Interviewer: The target is the bacterial large ribosomal subunit protein bL21: MYAVINFKGHQYKVKEGDKFVVNRLETEEGKNLTVKEVLMTFDEAETDIKVGHPFVEGGKVELKVLSHRLGDKIRVFKMKAKKRYMRNKGHRQNETVVEVVKIG

The starting nanobody is: EVQLVESGGGLVQAGESLRLSCAASGSISDYKYIGWYRQPPGKQREGVAAIIIGDFIKYAESVKGRFAISKANAKNTVYLQMNSLRPEDTAVYYCKVILGYDEYWGQGTQVTVSS

A model of the two together, with the target as the first chain:
């Protein structure tokens, strides 16, 4: 069973057991949360497809928070107006790893 | 009402390629689901490749790495590039779309892969 969900301004195609990374959530590690903004669900064979208008009626995806972490470093260049120099600055976003526990 | 017309089928040898086309009577940018299906001889119709809401693409495991789905919105046409064809790919291939609450099917195009 697959779903396409809208979560925190992003869309994800997910299957039960999938793990993916989102911006840091306030939900504690080990706790579940439910996504109701389900745009589509479908089986592996694509014989039972449900499309939302905009969301699938009664559709839900249950996520489990696995961990909170700092993400990989990315480079951020900054210009300071009066000094006119660039800084090569590392930055890491706060992230949450979630697991798809159940679709439907 | 949406009309779909598949083309590009034929008889080929194993290892060869074919490109299927599905011409739609309406704007394909409005479809929430665009998919290719096939019905092998004596078997049920099965999904092969799809373009889904959010431009996500899904392939059946049996065709990953060999088939590629694409679309040209300006031509209202969906394509299935089929490479490294095998005898088990022999089937009637159909395109399907979902617009609103309705699904629409083409009439199918025969693909036959000889060993």
């Amino acid at each position: 069973m697959y779903a396409v969900i809208n979560f925190k301004g992003h869309q994800y195609k997910v299957k039960e057991g999938d793990k993916f990374v989102v911006n840091r959530l306030e939900t504690e590690e080990g706790k579940n949360l439910t996504v109701k903004e389900v745009l589509m669900t479908f089986d592996e064979a694509e014989t039972d497809i449900k499309v939302g208008h905009p969301f699938v009626e009664g559709g839900k995806v249950e996520l489990k928070v696995l961990s909170h972490r700092l993400g990989d470093k990315i480079r951020v260049f900054k210009m300071k107006a009066k000094k006119r120099y660039m800084r090569n600055k590392g930055h890491r976003q706060n992230e949450t790893v979630v697991e798809v526990v159940k679709i439907g | 009402e949406v009309q779909l017309v598949e083309s590009g089928g034929g008889l080929v040898q194993a290892g060869e390629s074919l490109r299927l086309s599905c011409a739609a009577s309406g704007s394909i940018s409005d479809y929430k689901y665009i998919g290719w299906y096939r019905q092998p001889p004596g078997k049920q119709r099965e999904g092969v490749a799809a373009i889904i809401i959010g431009d996500f693409i899904k392939y059946a495991e049996s065709v990953k790495g060999r088939f590629a789905i694409s679309k040209a919105n300006a031509k209202n046409t969906v394509y299935l590039q089929m490479n490294s064809l095998r005898p088990e790919d022999t089937a009637v291939y159909y395109c399907k779309v979902i617009l609103g609450y309705d699904e629409y099917w083409g009439q199918g195009t025969q693909v036959t892969v000889s060993s």

Designer: Every structure and outcome here is computed, not measured.

Interviewer: Numbering each chain sequentially, is binding preserved in the nanobody mutant Y33L+G54N+F56Y?

Designer: No, predicted binding falls sharply. In the starting design, Y33 in CDR1 lies against target M40, E46 and I49 and hydrogen-bonds to E46. In CDR2, F56 covers target V4, Q11, Y12 and K13, while G54 grazes Q11. Leucine cannot make tyrosine's hydrogen bond, but the mutant has no reliable placement on the target, and no single swap can be blamed.

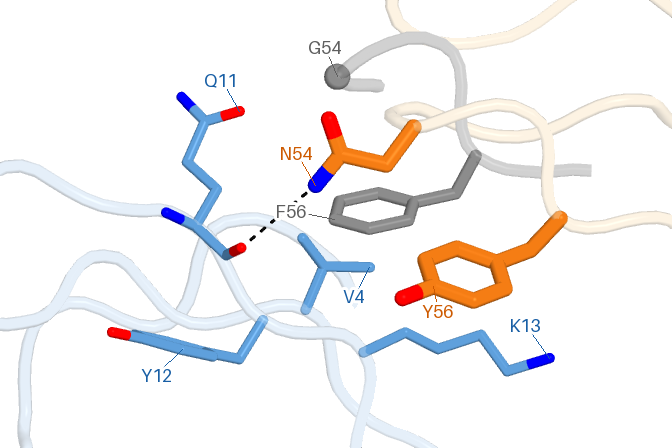
Binder swaps F56Y and G54N near target V4, Q11, Y12 and K13, with old side chains gray, new ones orange and target residues blue. Throughout, dashed lines are the polar contacts of just the one model drawn; the text counts only contacts that most of the models share.

Interviewer: What is the expected outcome of K32R+Y33G+G100L?

Designer: Much weaker predicted binding. Binder K32 rests on target V51 and hydrogen-bonds to target H53 and the G52 backbone, while G100 in CDR3 only brushes that histidine. The mutant's position is uncertain. Removing the whole ring at 33 is a plausible cost, though the other swaps may contribute.

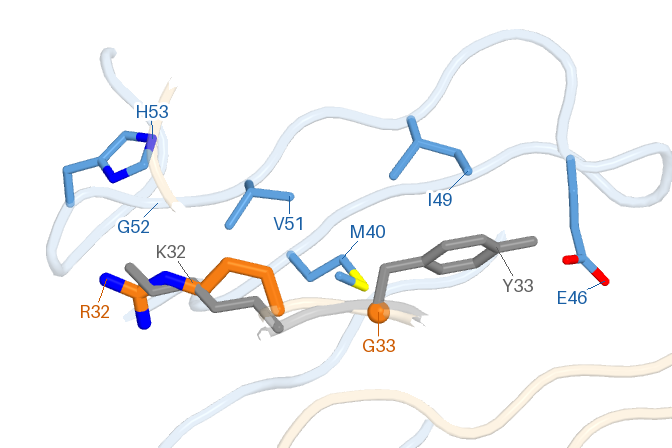
Binder swaps K32R and Y33G with target M40, E46, I49, V51, G52 and H53.

Interviewer: True or false: K58V and the incumbent, our best design so far, bind about equally?

Designer: False; the mutant is predicted to bind worse. K58 in CDR2 lies along target Y2 and F42, forms salt bridges with E44 and E46, and hydrogen-bonds to the E44 backbone. Valine is short and uncharged, so losing those polar links probably hurts here, although no dependable complex emerges to show it.

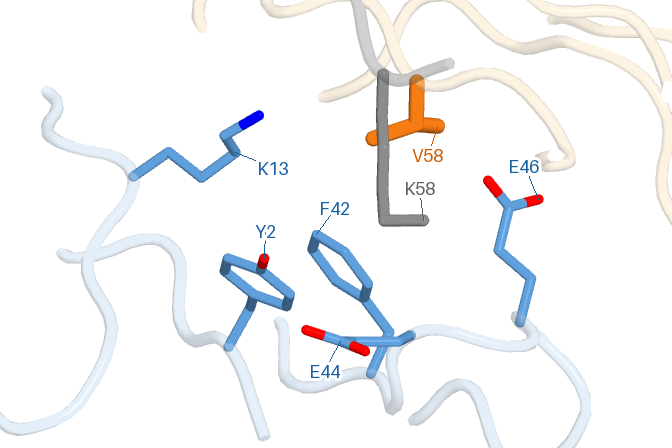
Binder swap K58V with target Y2, K13, F42, E44 and E46.

Interviewer: Is I52T predicted to strengthen or weaken binding?

Designer: It is predicted to weaken it greatly. I52 in CDR2 sits against target M40 and F42, two hydrophobic strand residues. The mutant cannot be placed with confidence, but I infer that a smaller side chain bearing a hydroxyl suits that greasy patch poorly.

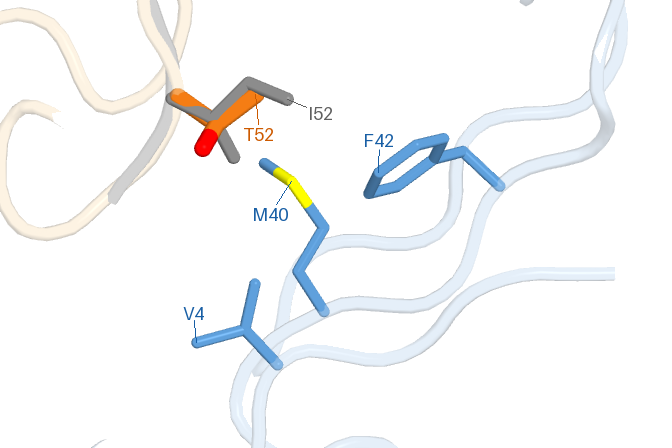
Binder swap I52T with target V4, M40 and F42.

Interviewer: Is binding preserved with K96R?

Designer: Yes, essentially preserved in the prediction, so the incumbent stays. K96 in CDR3 scarcely reaches target E46 and I49, whereas arginine hydrogen-bonds to the E46 backbone. Losses elsewhere may cancel that gain: binder K32 and I57 lose their hydrogen bonds to target G52 and K13 respectively, and binder I53 comes off target L39.

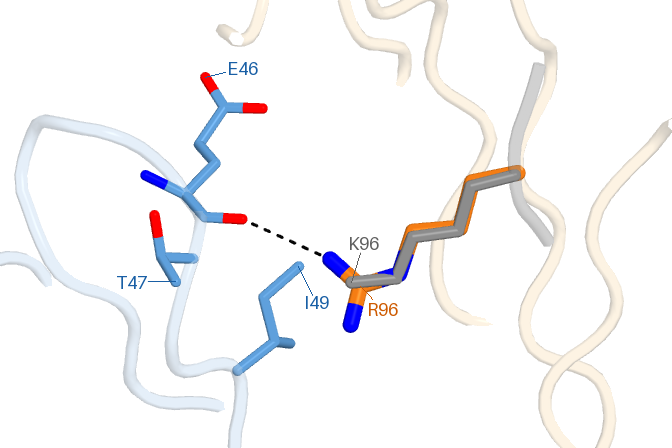
Binder swap K96R with target E46, T47 and I49.

Interviewer: What should we expect from I53P+K58G+Y101E?

Designer: Binding is expected to drop steeply. Binder I53 leans on target L39 and M40, K58 supplies the salt bridges, and Y101 in CDR3 meets target H53. Proline restricts the backbone, glycine removes a side chain, and glutamate replaces a ring with a charge. Any could matter, and the mutant's modelled complex is too uncertain to say which.

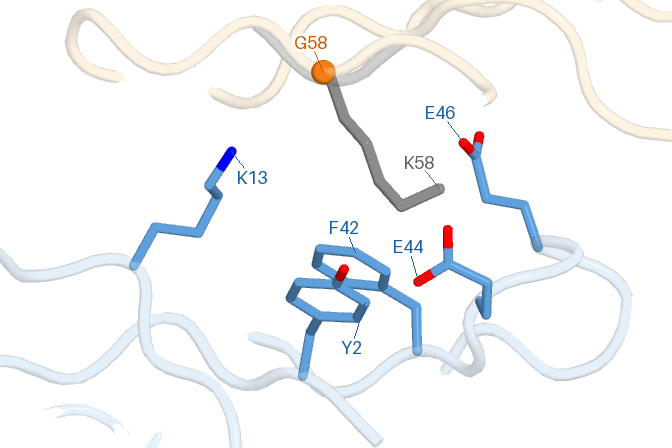
Binder swap K58G with target Y2, K13, F42, E44 and E46.

Interviewer: Suppose I claim that I52L and the incumbent bind about equally. True or false?

Designer: False; the mutant is predicted to bind better and becomes the incumbent. Leucine keeps the contacts with target M40 and F42 and also reaches target K13. It is hydrophobic like isoleucine but branches farther from the backbone, which may fit these surroundings better.

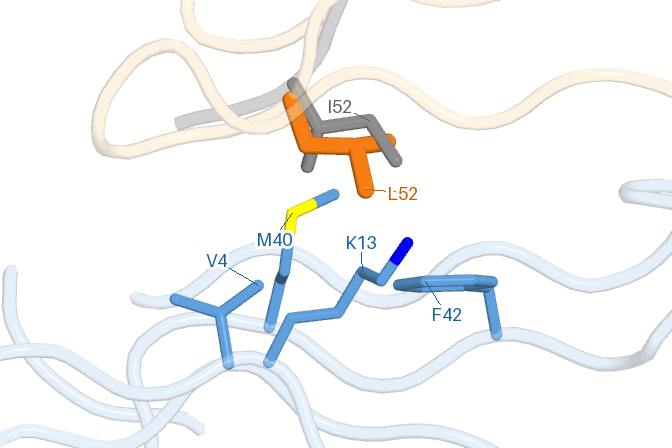
Binder swap I52L with target V4, K13, M40 and F42.

Interviewer: Does A50R+I53V+Y101L strengthen or weaken predicted binding?

Designer: It weakens predicted binding severely. A50 in CDR2 hardly meets target E46, and arginine there could be too bulky despite its complementary charge. The other swaps shrink the side chains facing target L39, M40 and H53. With no trustworthy arrangement for the mutant, these remain possibilities.

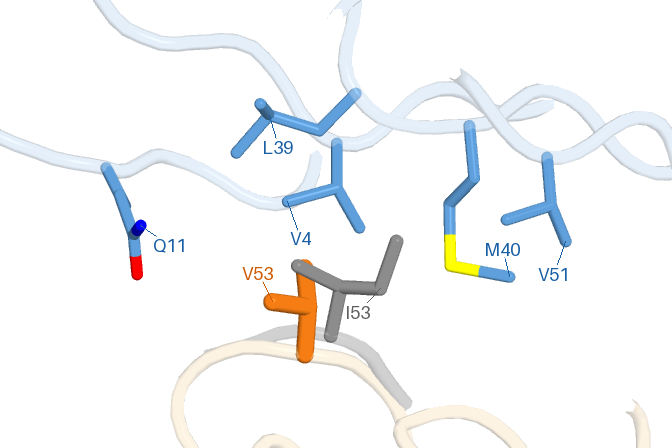
Binder swap I53V with target V4, Q11, L39, M40 and V51.

Interviewer: Does Y33W+G54F+K58V preserve binding?

Designer: Predicted binding is preserved and improved, making this the new incumbent. Where Y33 touches target I49 and hydrogen-bonds to E46, W33 spreads over M40, F42, E46 and I49. F54 covers target Q11 and L39, where glycine offers almost nothing. V58 gives up lysine's polar links and its contact with target Y2 but keeps F42. Meanwhile, binder I53 gains target V4, and binder L52 loses target K13.

Interviewer: How does that square with K58V on its own?

Designer: The surroundings differ. Added aromatic packing may outweigh the lost salt bridges, but the swaps arrive together, so none earns individual credit. Valine might even be a cost that the others absorb.

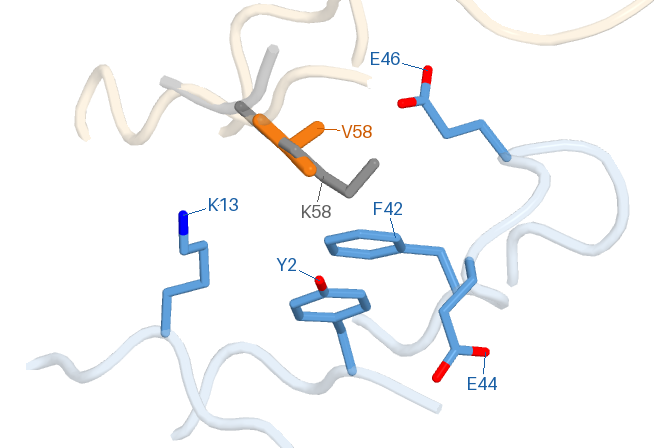
Binder swap K58V with target Y2, K13, F42, E44 and E46.

Interviewer: What is the expected outcome of Y101S?

Designer: Greatly diminished binding, by prediction. Tyrosine rests against target H53, while serine only just reaches it. Since this is a lone swap, it suggests that covering the histidine ring matters considerably.

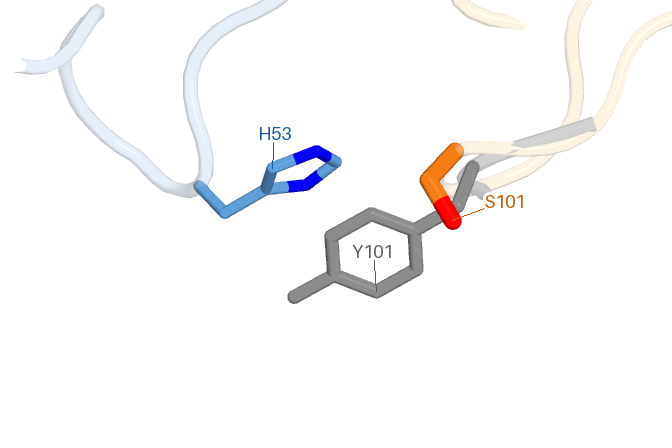
Binder swap Y101S with target H53.

Interviewer: V58E binds about as well as the incumbent: true or false?

Designer: False; its computed binding is far worse. V58 contacts target F42, and the glutamate mutant has no convincing placement. Target E44 and E46, the original lysine's partners, are both acidic, so repulsion of the added negative charge is a reasonable inference.

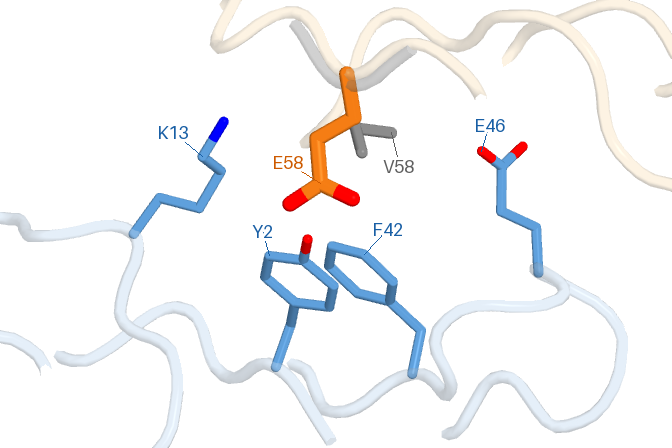
Binder swap V58E with target Y2, K13, F42 and E46.

Interviewer: Is F56L+I98M+Y101W expected to strengthen or weaken binding?

Designer: It is expected to weaken it substantially. Binder F56 spans target V4, Q11, Y12 and K13; I98 in CDR3 nestles against target I49 and V51; and Y101 covers target H53. All the replacements are largely hydrophobic, hinting that shape matters too, but the mutant's geometry is unresolved and the effects cannot be separated.

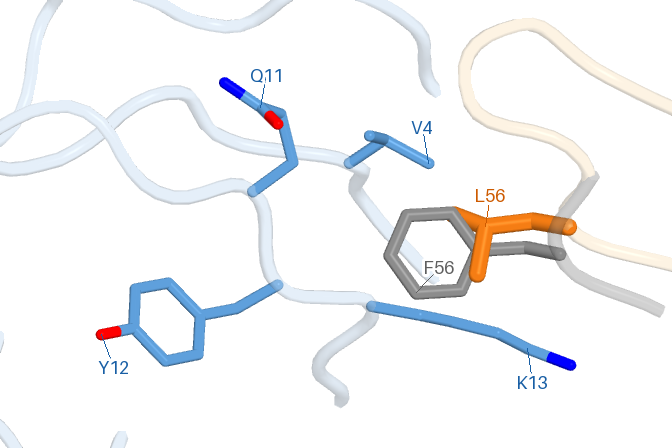
Binder swap F56L with target V4, Q11, Y12 and K13.

Interviewer: Is binding maintained in F54W+K96F?

Designer: No, modelled binding is much reduced. Binder F54 already fits against target Q11 and L39, and binder K96 sits at the fringe of target E46 and I49. Both swaps add bulk, and one removes a positive charge near a glutamate. Crowding is possible, but there are no reliable new contacts to explain the result.

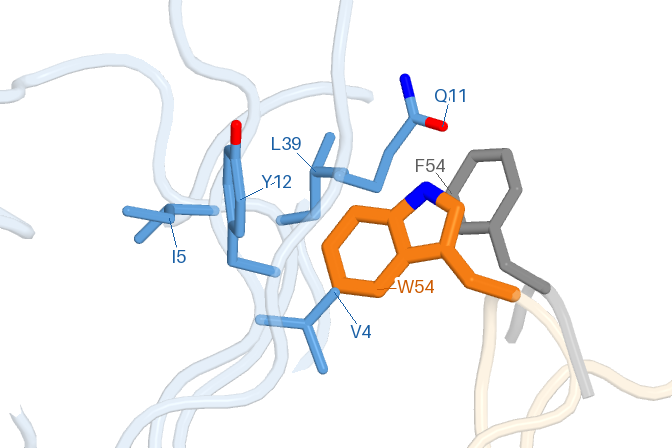
Binder swap F54W with target V4, I5, Q11, Y12 and L39.

Interviewer: What is the forecast for W33Y+F54L+Y101R?

Designer: Far weaker predicted binding. Tyrosine at 33 regains its hydrogen bond to target E46 but lacks tryptophan's packing against F42 and E46. L54 keeps target Q11 and loses L39. R101 still meets target H53, and binder K32 gains a hydrogen bond to that histidine. The extra hydrogen bonds apparently cannot make up for the lost aromatic surface.

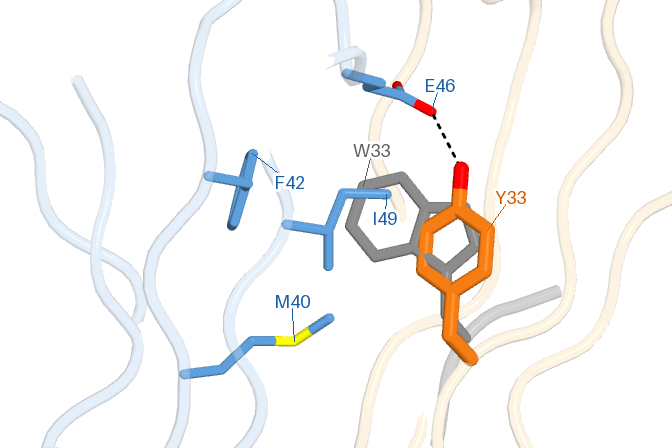
Binder swap W33Y with target M40, F42, E46 and I49.

Interviewer: True or false: W33L and the incumbent bind about equally?

Designer: False; the mutant is predicted to bind far worse. Leucine retains target M40 and I49 but misses F42 and E46, and binder I98 loses its own contact with target I49. This isolates position 33 and suggests that the patch needs the breadth of a ring as well as hydrophobicity.

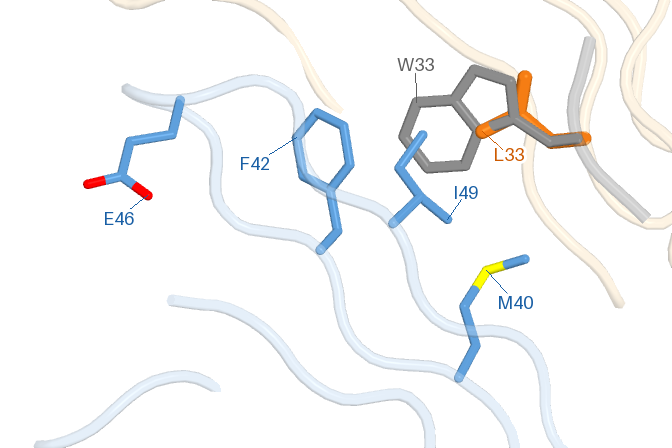
Binder swap W33L with target M40, F42, E46 and I49.

Interviewer: Should L52I+Y59N strengthen or weaken binding?

Designer: It is predicted to strengthen it, and both swaps pass into the incumbent. Either residue at 52 contacts target M40 and F42, and either at 59, also in CDR2, merely skims target E46. Binder V58 gains contact with that glutamate, but otherwise the contacts explain little. Leucine's earlier advantage comes with a target K13 contact that is already gone, so the preference at 52 may depend on its neighbours.

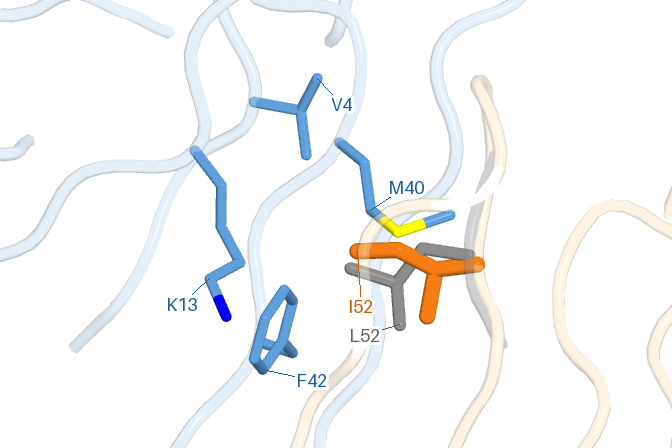
Binder swap L52I with target V4, K13, M40 and F42.

Interviewer: Is binding preserved in K32H+I52A+N59L?

Designer: No, predicted binding is heavily reduced. H32 keeps lysine's contact with target V51, but A52 scarcely reaches target M40 and F42, and L59 brushes target E44 instead of E46. The nanobody shifts, with W33 and V58 losing target E46 and I53 losing target L39. An underfilled position 52 would agree with the threonine result, though it is not isolated here.

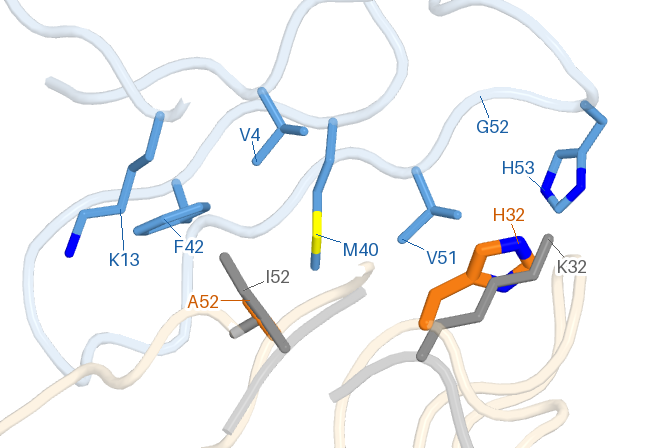
Binder swaps K32H and I52A with target M40, F42, V51, G52 and H53.

Interviewer: Which design is best overall?

Designer: The one carrying Y33W+G54F+K58V+Y59N, with isoleucine restored at 52. Its predicted binding is far better than the starting nanobody's, and its interface is modelled with confidence.

Its sequence is: EVQLVESGGGLVQAGESLRLSCAASGSISDYKWIGWYRQPPGKQREGVAAIIIFDFIVNAESVKGRFAISKANAKNTVYLQMNSLRPEDTAVYYCKVILGYDEYWGQGTQVTVSS

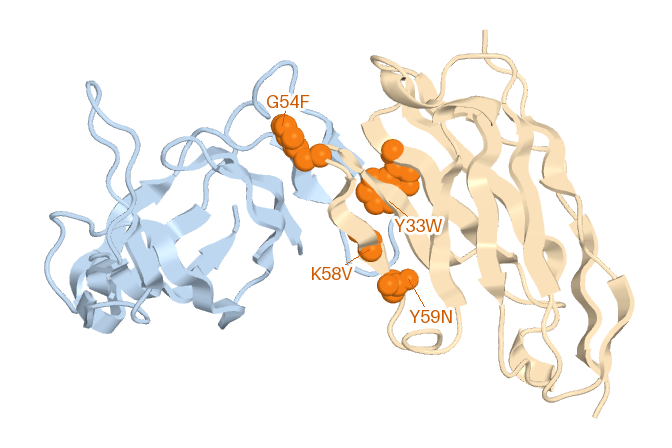
The whole final complex, with the target pale blue, the binder pale orange and side chains that differ from the start as orange spheres.

Interviewer: What does this target want from a binder?

Designer: The predictions favor broad, well-fitted hydrophobic cover over its strands. Single swaps give the clearest support for tryptophan at binder 33 across target M40, F42, E46 and I49, isoleucine or leucine at 52 against target M40 and F42, and tyrosine at 101 against target H53.

Other positions carry the modelled interface without being tested alone. Binder F54 and F56 lay rings around target Q11, I53 meets target V4, L39 and M40, and I98 and K32 share target V51. Hydrogen bonds join binder Y37 to the target E46 backbone, and the backbones of binder G47 and I57 to target A45 and K13 respectively. At binder 58, lysine is favored over valine in the starting design, while valine is accommodated alongside W33 and F54.

The predictions disfavor a negative charge at 58, small polar side chains at 52 or 101, and leucine in place of the ring at 33. They also caution against chasing an extra hydrogen bond at the expense of existing packing.